Engineer: This site on a bacterial DinB family protein mixes histidines and charged side chains with greasy patches and loop backbone. How can a nanobody satisfy the polar groups while covering the nonpolar ones?

The target sequence is: MGISASTRTRLATQLDALAVILDGGNAGLAEIRPADGGWSAKENVAHLARHAHVFLERLERLLREERPNLGTYHPEQDPEWPSWRSLSLDEALRRLRSARARLIARVDTLSDEQARRVGIHPVLGEMNVGRWLEFFLLHEAHHLYFTMRRLGQARQSPR

The starting nanobody is: QVQLQESGGGLVQPGGSLRLSCAASGSISNLIVMGWYRQAPGKQREQVATIFIFGSLNYADSVKGRFTISRDNAKNTVYLQMNSLKPEDTAVYYCNALVFKEDADEEPSWGQGTQVTVSS

Predicted complex (target, then binder):
Amino acid sequence: MGISASTRTRLATQLDALAVILDGGNAGLAEIRPADGGWSAKENVAHLARHAHVFLERLERLLREERPNLGTYHPEQDPEWPSWRSLSLDEALRRLRSARARLIARVDTLSDEQARRVGIHPVLGEMNVGRWLEFFLLHEAHHLYFTMRRLGQARQSPR
Amino acid sequence: QVQLQESGGGLVQPGGSLRLSCAASGSISNLIVMGWYRQAPGKQREQVATIFIFGSLNYADSVKGRFTISRDNAKNTVYLQMNSLKPEDTAVYYCNALVFKEDADEEPSWGQGTQVTVSS
Repeated sequence: MGISASTRTRLATQLDALAVILDGGNAGLAEIRPADGGWSAKENVAHLARHAHVFLERLERLLREERPNLGTYHPEQDPEWPSWRSLSLDEALRRLRSARARLIARVDTLSDEQARRVGIHPVLGEMNVGRWLEFFLLHEAHHLYFTMRRLGQARQSPR
Repeated sequence: QVQLQESGGGLVQPGGSLRLSCAASGSISNLIVMGWYRQAPGKQREQVATIFIFGSLNYADSVKGRFTISRDNAKNTVYLQMNSLKPEDTAVYYCNALVFKEDADEEPSWGQGTQVTVSS
């Protein structure tokens, strides 16, 4: 079984939500960090951009290696994260869209044999390429939600 | 954080059945997956069954057709119905919940484990 039409459709369209999330004056609030020390909306977008590049590397390992142990990604342990965290919103969006185009192109070339290859997640266990893509999309959707929440919180910030 | 309370383990004869329960409480609003894992003496922990918040299920090949995972959303509880038990199923069974965190990707929470022993 190859990659499902549902997975391909969400891969192609899920980031369209950012146009709605960042509409109007919301983009101007993106740098505001919450008082609790969490990420700003812009930092969530930067994380998505960096995570997409990490996932592209995971996908190539799935295709190259036999049952690789892919680990969990931890931004605080990623030596690249500080430079990504400091990106402007516009640059983070450019990198995110660029990585998405690369991911779609790579997925479009997968054979059924390649789609059956598996890698090990330390918690979820053995997953084939399709399930790795589903987890990637779920993680992305979650951070799209956090981006929206941080913009809402920033609109409510007292002066 | 997420707190997990397992129950239902015990001693059973081959061919018998057990039903494991795992109740989740605490910070469960970002819960995405719950599941059962097991670890036999001297072996690595292995996935047994998982259930995504959207209802999608995944089973280890060794338990397909014998084990069923289900969820009661009102109680935030997952169950593992284990039928046709074999000595090879003897292990400590752990409940797991996976949540997404904003400033880290995913974070697992684990239960304390419940012993399942299948012996004649």

Analyst: Every structure and binding effect we discuss is a computed prediction, not a measurement. Numbering is sequential along each chain, with no antibody scheme. Each round is compared with the reference, the best design so far.

Engineer: What does L98G do in the binder's CDR3?

Analyst: Computed binding goes down. Glycine removes a hydrophobic side chain, but neither design is placed reliably enough for contacts to explain the loss.

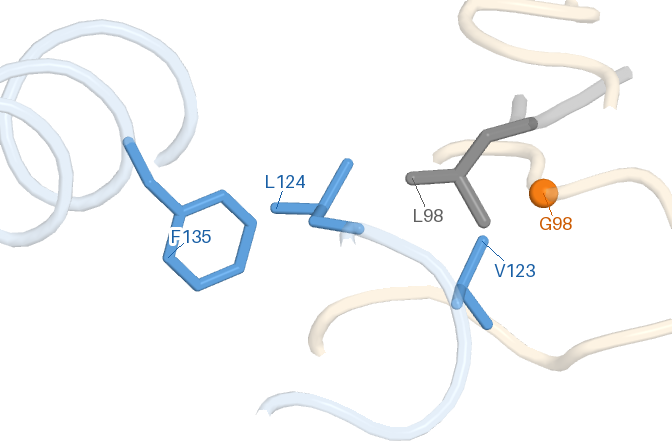
L98G, old side chain gray and new orange, with target Val123, Leu124 and Phe135 in blue. In every panel, a dashed line is a polar contact in that particular model; the text counts only contacts that most of the models share.

Engineer: And F100Y+D105G+E106R, in the same loop?

Analyst: The modelled interaction gets weaker. Two acids disappear, but with the pose still uncertain, no single swap can be blamed.

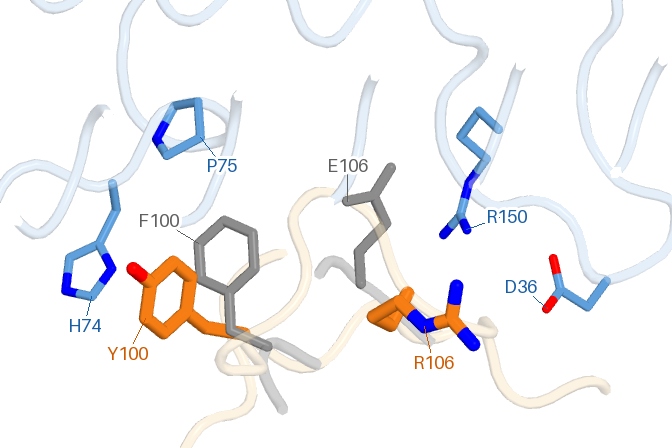
F100Y+E106R, the old binder overlaid on the new pose, with target Asp36, His74, Pro75 and Arg150.

Engineer: What about P108N, late in CDR3?

Analyst: It is predicted to be harmless, without helping. No dependable pose emerges, and the start remains the reference.

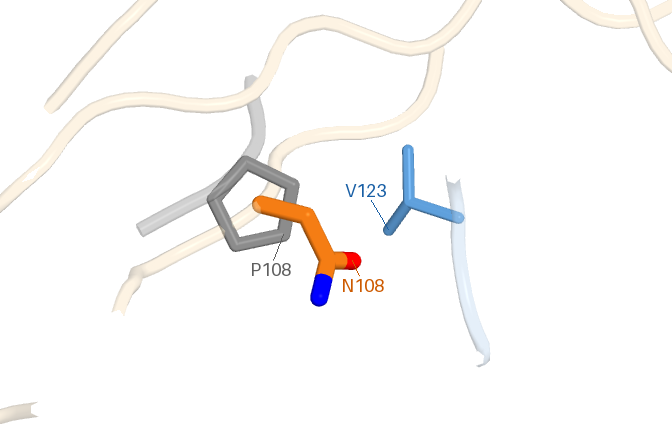
P108N with target Val123.

Engineer: Does D105L change anything?

Analyst: It is predicted to be harmful. The binder may prefer an acid here, though there are no trustworthy contacts to show why.

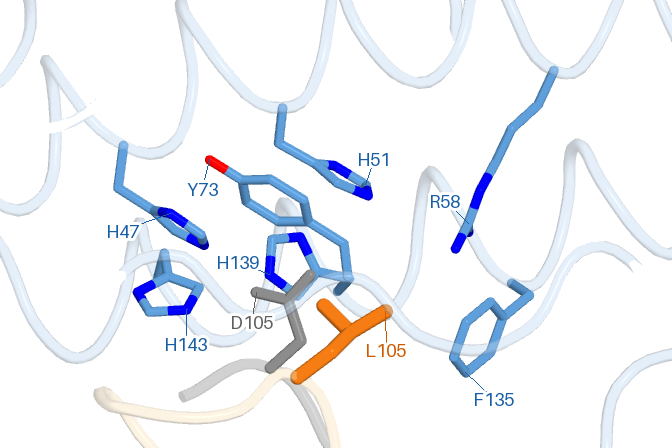
D105L with target residues including His47, His139 and His143.

Engineer: How does I32L+F100V+D103N fare, spanning CDR1 and CDR3?

Analyst: Computed binding stays about level, so the swaps are dropped. A defined pose does appear: Leu32 rests against target Phe135, Leu138 and His142, Val100 against target His139, His142 and Phe146, and Asn103 against target Trp39 and Glu76.

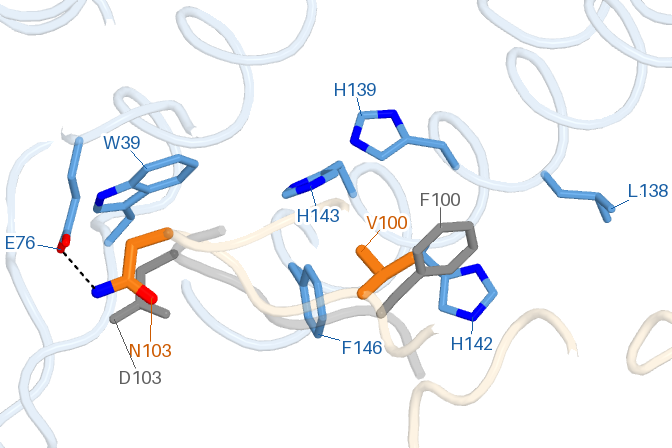
F100V+D103N with target residues including Trp39, Glu76, His139 and His142.

Engineer: And D103P alone?

Analyst: The modelled interaction gets stronger, making this the reference. The uncertain pose settles, with Pro103 against target Trp39 and Glu76. A nonpolar residue plausibly suits an aromatic ring and a neighbouring acid better than aspartate does.

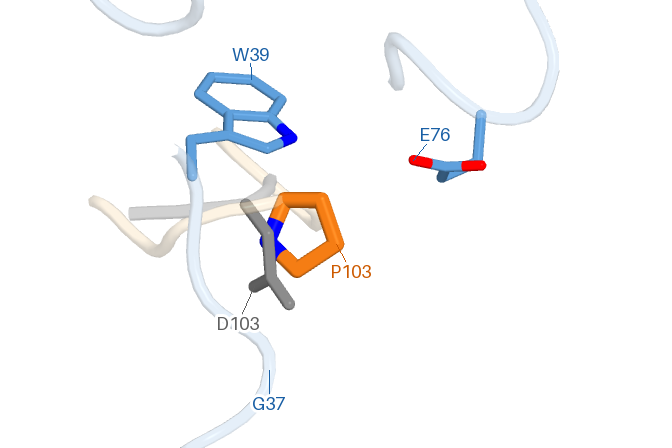
D103P with target Gly37, Trp39 and Glu76.

Engineer: What follows from K101G, nearby in CDR3?

Analyst: Computed binding goes up, and the swap stays. Lys101 only grazes target His143, and glycine also makes little contact. However, binder Glu102 gains a hydrogen bond to the target's Trp39 backbone and Leu98 reaches target His121, although Glu106 loses its bond to target His51. Shedding a long side chain may let the loop settle.

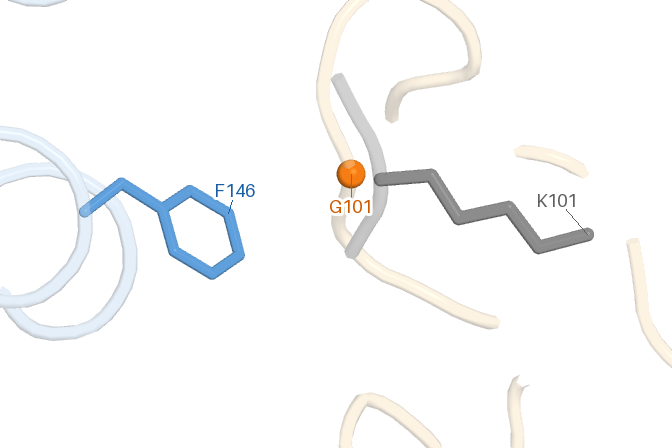
K101G with target Phe146.

Engineer: How about F100L+E102Q+E106N?

Analyst: The modelled interface deteriorates sharply, and the pose becomes unreliable. In the reference, Glu102 forms a salt bridge with target Arg150, Glu106 forms one with target Arg58, and Phe100 covers target Phe135, Leu138, His139 and His142. Neutral amides cannot replace those charge pairs, a likely cause, though the swaps aren't separated.

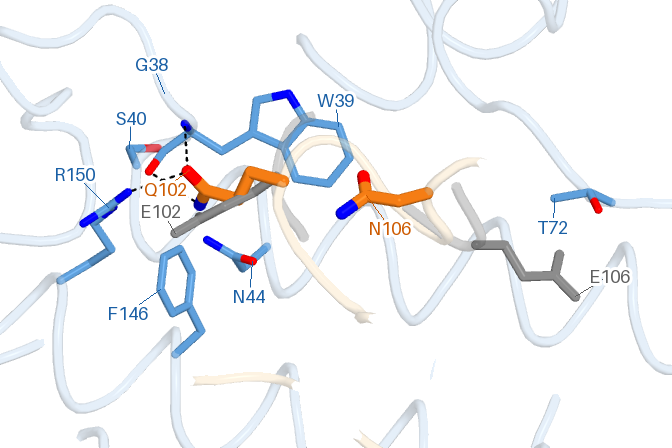
E102Q+E106N with target residues including Trp39, Asn44, Thr72 and Arg150.

Engineer: What about I32V+L57P+F100V, one swap in each CDR?

Analyst: The modelled interface improves, and all three carry forward. Binder position 32 moves from target Phe135 to Leu138 and His142. Val100 keeps target His139 and His142, trading Phe135 and Leu138 for His143. Pro57 brushes target Arg131, where leucine has no steady contact. The binder's framework Tyr37 and Gln47 gain hydrogen bonds to the backbone of target Gly125 and Glu126, respectively. Smaller residues may allow closer seating, but the credit belongs to the combination.

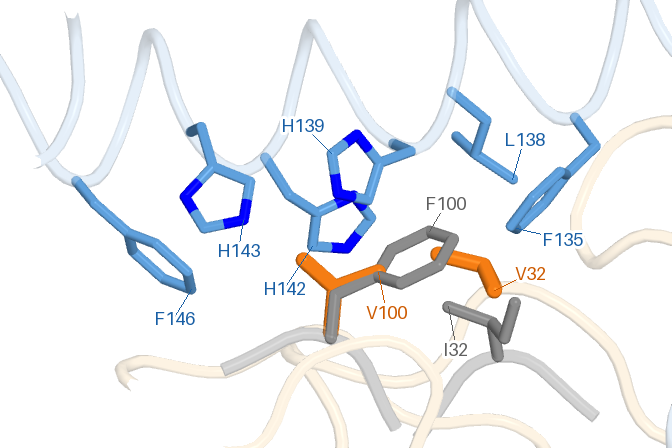
I32V+F100V with target residues including Phe135, Leu138, His139 and His142.

Engineer: What does E106W do in CDR3?

Analyst: Computed binding goes down steeply. Glu106 pairs with target Arg58 and hydrogen-bonds to target His51, His121 and the Tyr73 backbone. Tryptophan gives up those bonds and lies against target Phe135 and His139, while binder Gln47 and Asn96 also lose hydrogen bonds. Aromatic bulk appears a poor substitute for this polar network.

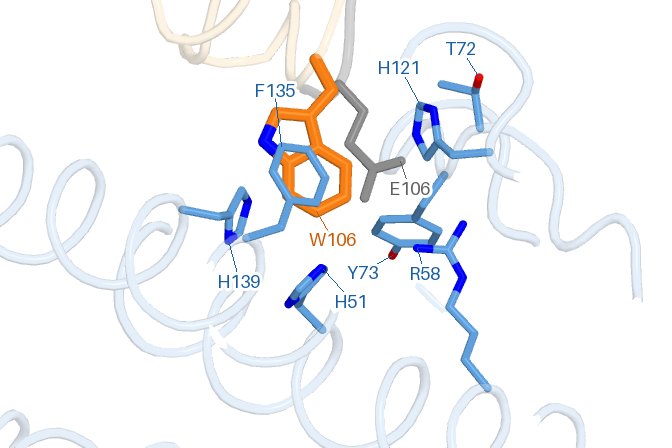
E106W with target residues including His51, Arg58, Tyr73, His121 and Phe135.

Engineer: And S29N, in CDR1?

Analyst: The modelled interaction is essentially unchanged, so serine stays. Either side chain merely skims target His142.

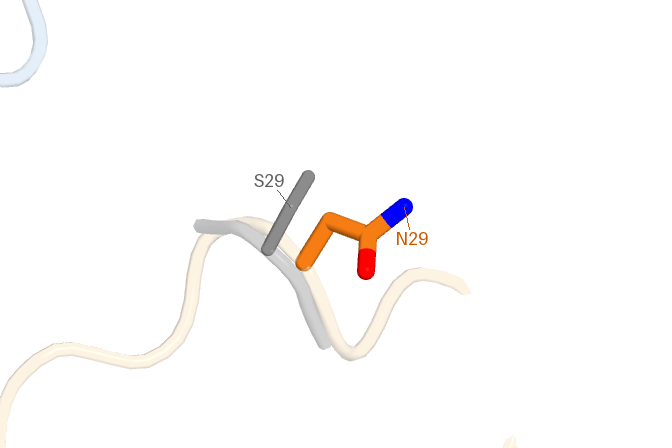
S29N, with no target residue close enough to draw.

Engineer: Back in CDR3, what about G101E+P103Q+D105S?

Analyst: Together they are predicted to be harmful. Glu101 remains marginal, and Gln103 keeps proline's partners. The clearest change is at Asp105, which hydrogen-bonds to target His47, His139 and His143, whereas serine retains only His139. That loss may drive the result, though it isn't isolated.

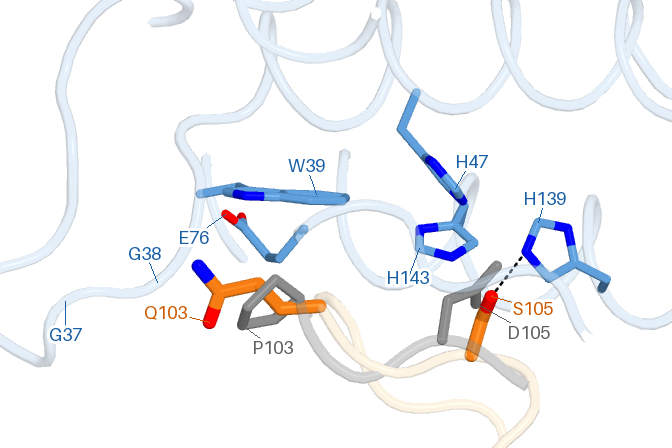
P103Q+D105S with target residues including Trp39, His47, Glu76, His139 and His143.

Engineer: What happens with V33A, in CDR1?

Analyst: The modelled interaction gets much stronger, giving a new reference. Val33 presses on target Leu124, alanine scarcely reaches it, and binder Leu98 regains contact with target His121, lost with the swaps across all three CDRs. Relief of crowding is plausible, but these small contact changes don't explain so large a gain.

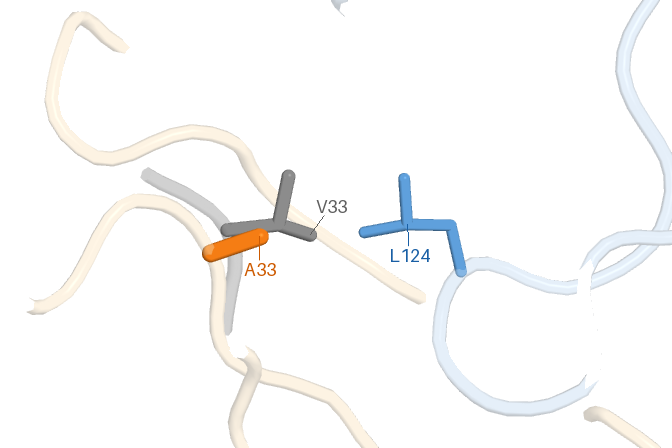
V33A with target Leu124.

Engineer: And P103V, in CDR3?

Analyst: Computed binding holds roughly steady, and proline stays. Valine also meets target Trp39 and Glu76, adding Gly38, which suggests that proline's ring is dispensable.

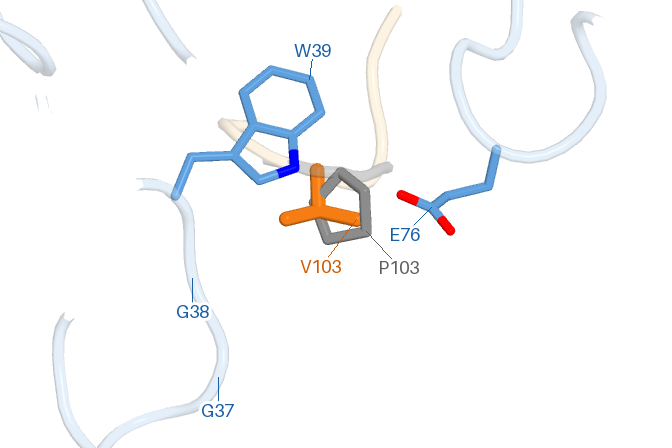
P103V with target Gly37, Gly38, Trp39 and Glu76.

Engineer: How does F54H fare in CDR2?

Analyst: It is predicted to be harmless, but isn't adopted. Phe54 sits against target Leu138, while histidine only brushes Leu138 and Glu134, so that packing seems to contribute little.

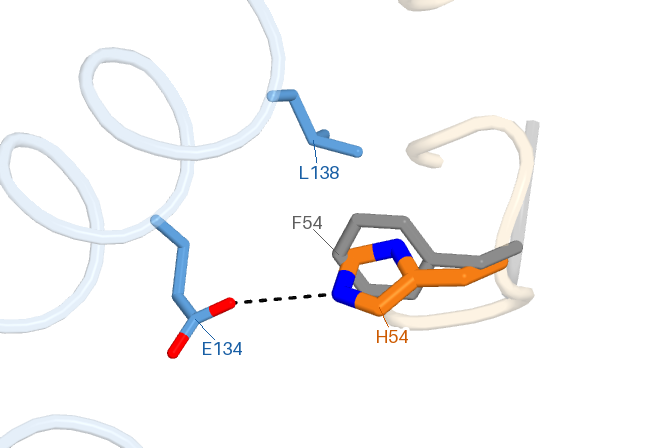
F54H with target Glu134 and Leu138.

Engineer: What about P57F+N58D+E107D, across CDR2 and CDR3?

Analyst: The modelled interface deteriorates. Asp58 gains a salt bridge with target Arg131 but loses asparagine's hydrogen bond to the target's Glu126 backbone. Binder positions 57 and 107 lose their faint contacts, and binder Val32 and Phe52 lose some packing. The new charge pair apparently cannot offset the combined cost.

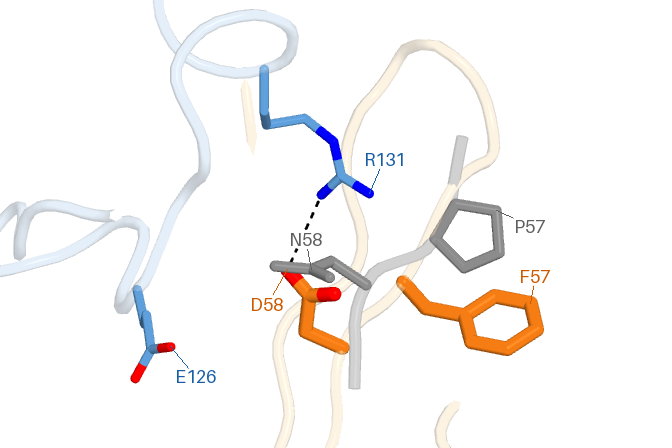
P57F+N58D with target Glu126 and Arg131.

Engineer: And I51L, in CDR2?

Analyst: Computed binding goes down. Isoleucine's slight contact with target Arg131 vanishes, binder Phe52 leaves target Phe135 and Leu138 for Met127, and binder Ser56 loses its hydrogen bond to target Arg131. Ile51 may act indirectly, holding its neighbours in place.

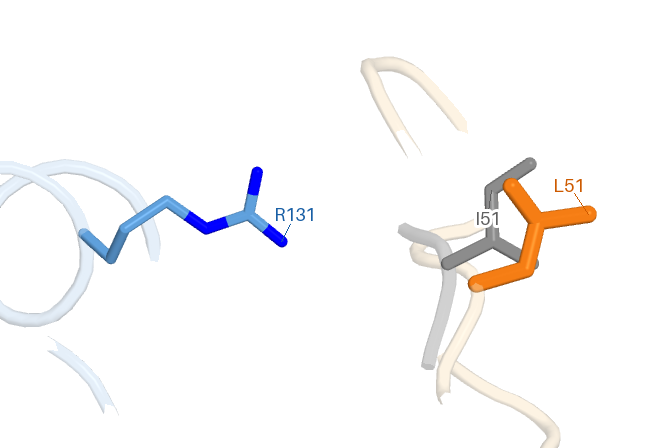
I51L with target Arg131.

Engineer: Which design comes out best overall?

Analyst: The one carrying I32V+V33A+L57P+F100V+K101G+D103P. Its modelled interaction is far stronger than the start's, and its interface is confidently predicted.

Its sequence is: QVQLQESGGGLVQPGGSLRLSCAASGSISNLVAMGWYRQAPGKQREQVATIFIFGSPNYADSVKGRFTISRDNAKNTVYLQMNSLKPEDTAVYYCNALVVGEPADEEPSWGQGTQVTVSS

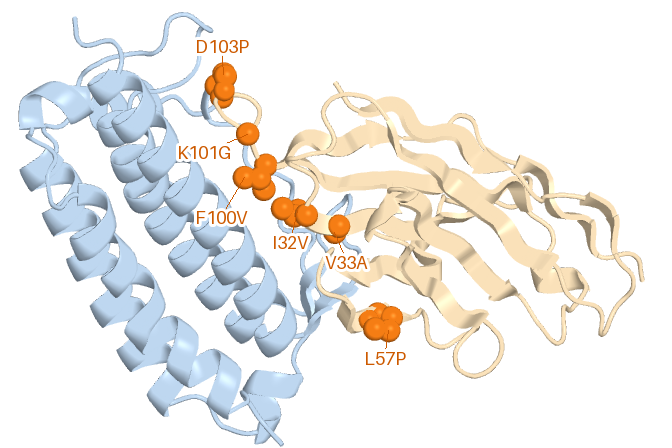
The final complex, target pale blue and binder pale orange, with side chains differing from the start as orange spheres.

Engineer: So what does this target want from a binder?

Analyst: The predictions favor CDR3 acids with specific partners: Glu102 for target Arg150 and Asn44, Asp105 for the target's histidine cluster, and Glu106 for target Arg58, His51 and His121. Single swaps support the latter two, while Glu102 is changed only in combination.

Hydrophobic binder Leu98 and Phe52 cover target Leu124 and Phe135, with Ile51 apparently supporting CDR2. Binder Tyr37, Gln47, Thr50, Asn58 and Asn96 supply neutral polar groups to the target backbone from Pro122 to Glu126. The models also favor small binder residues at 33 and 101, proline or valine at 103, and Val32, Pro57 and Val100 as a set. They argue against replacing the anchoring acids with greasy or neutral groups, stripping Leu98, or restoring bulk at 33 and 101.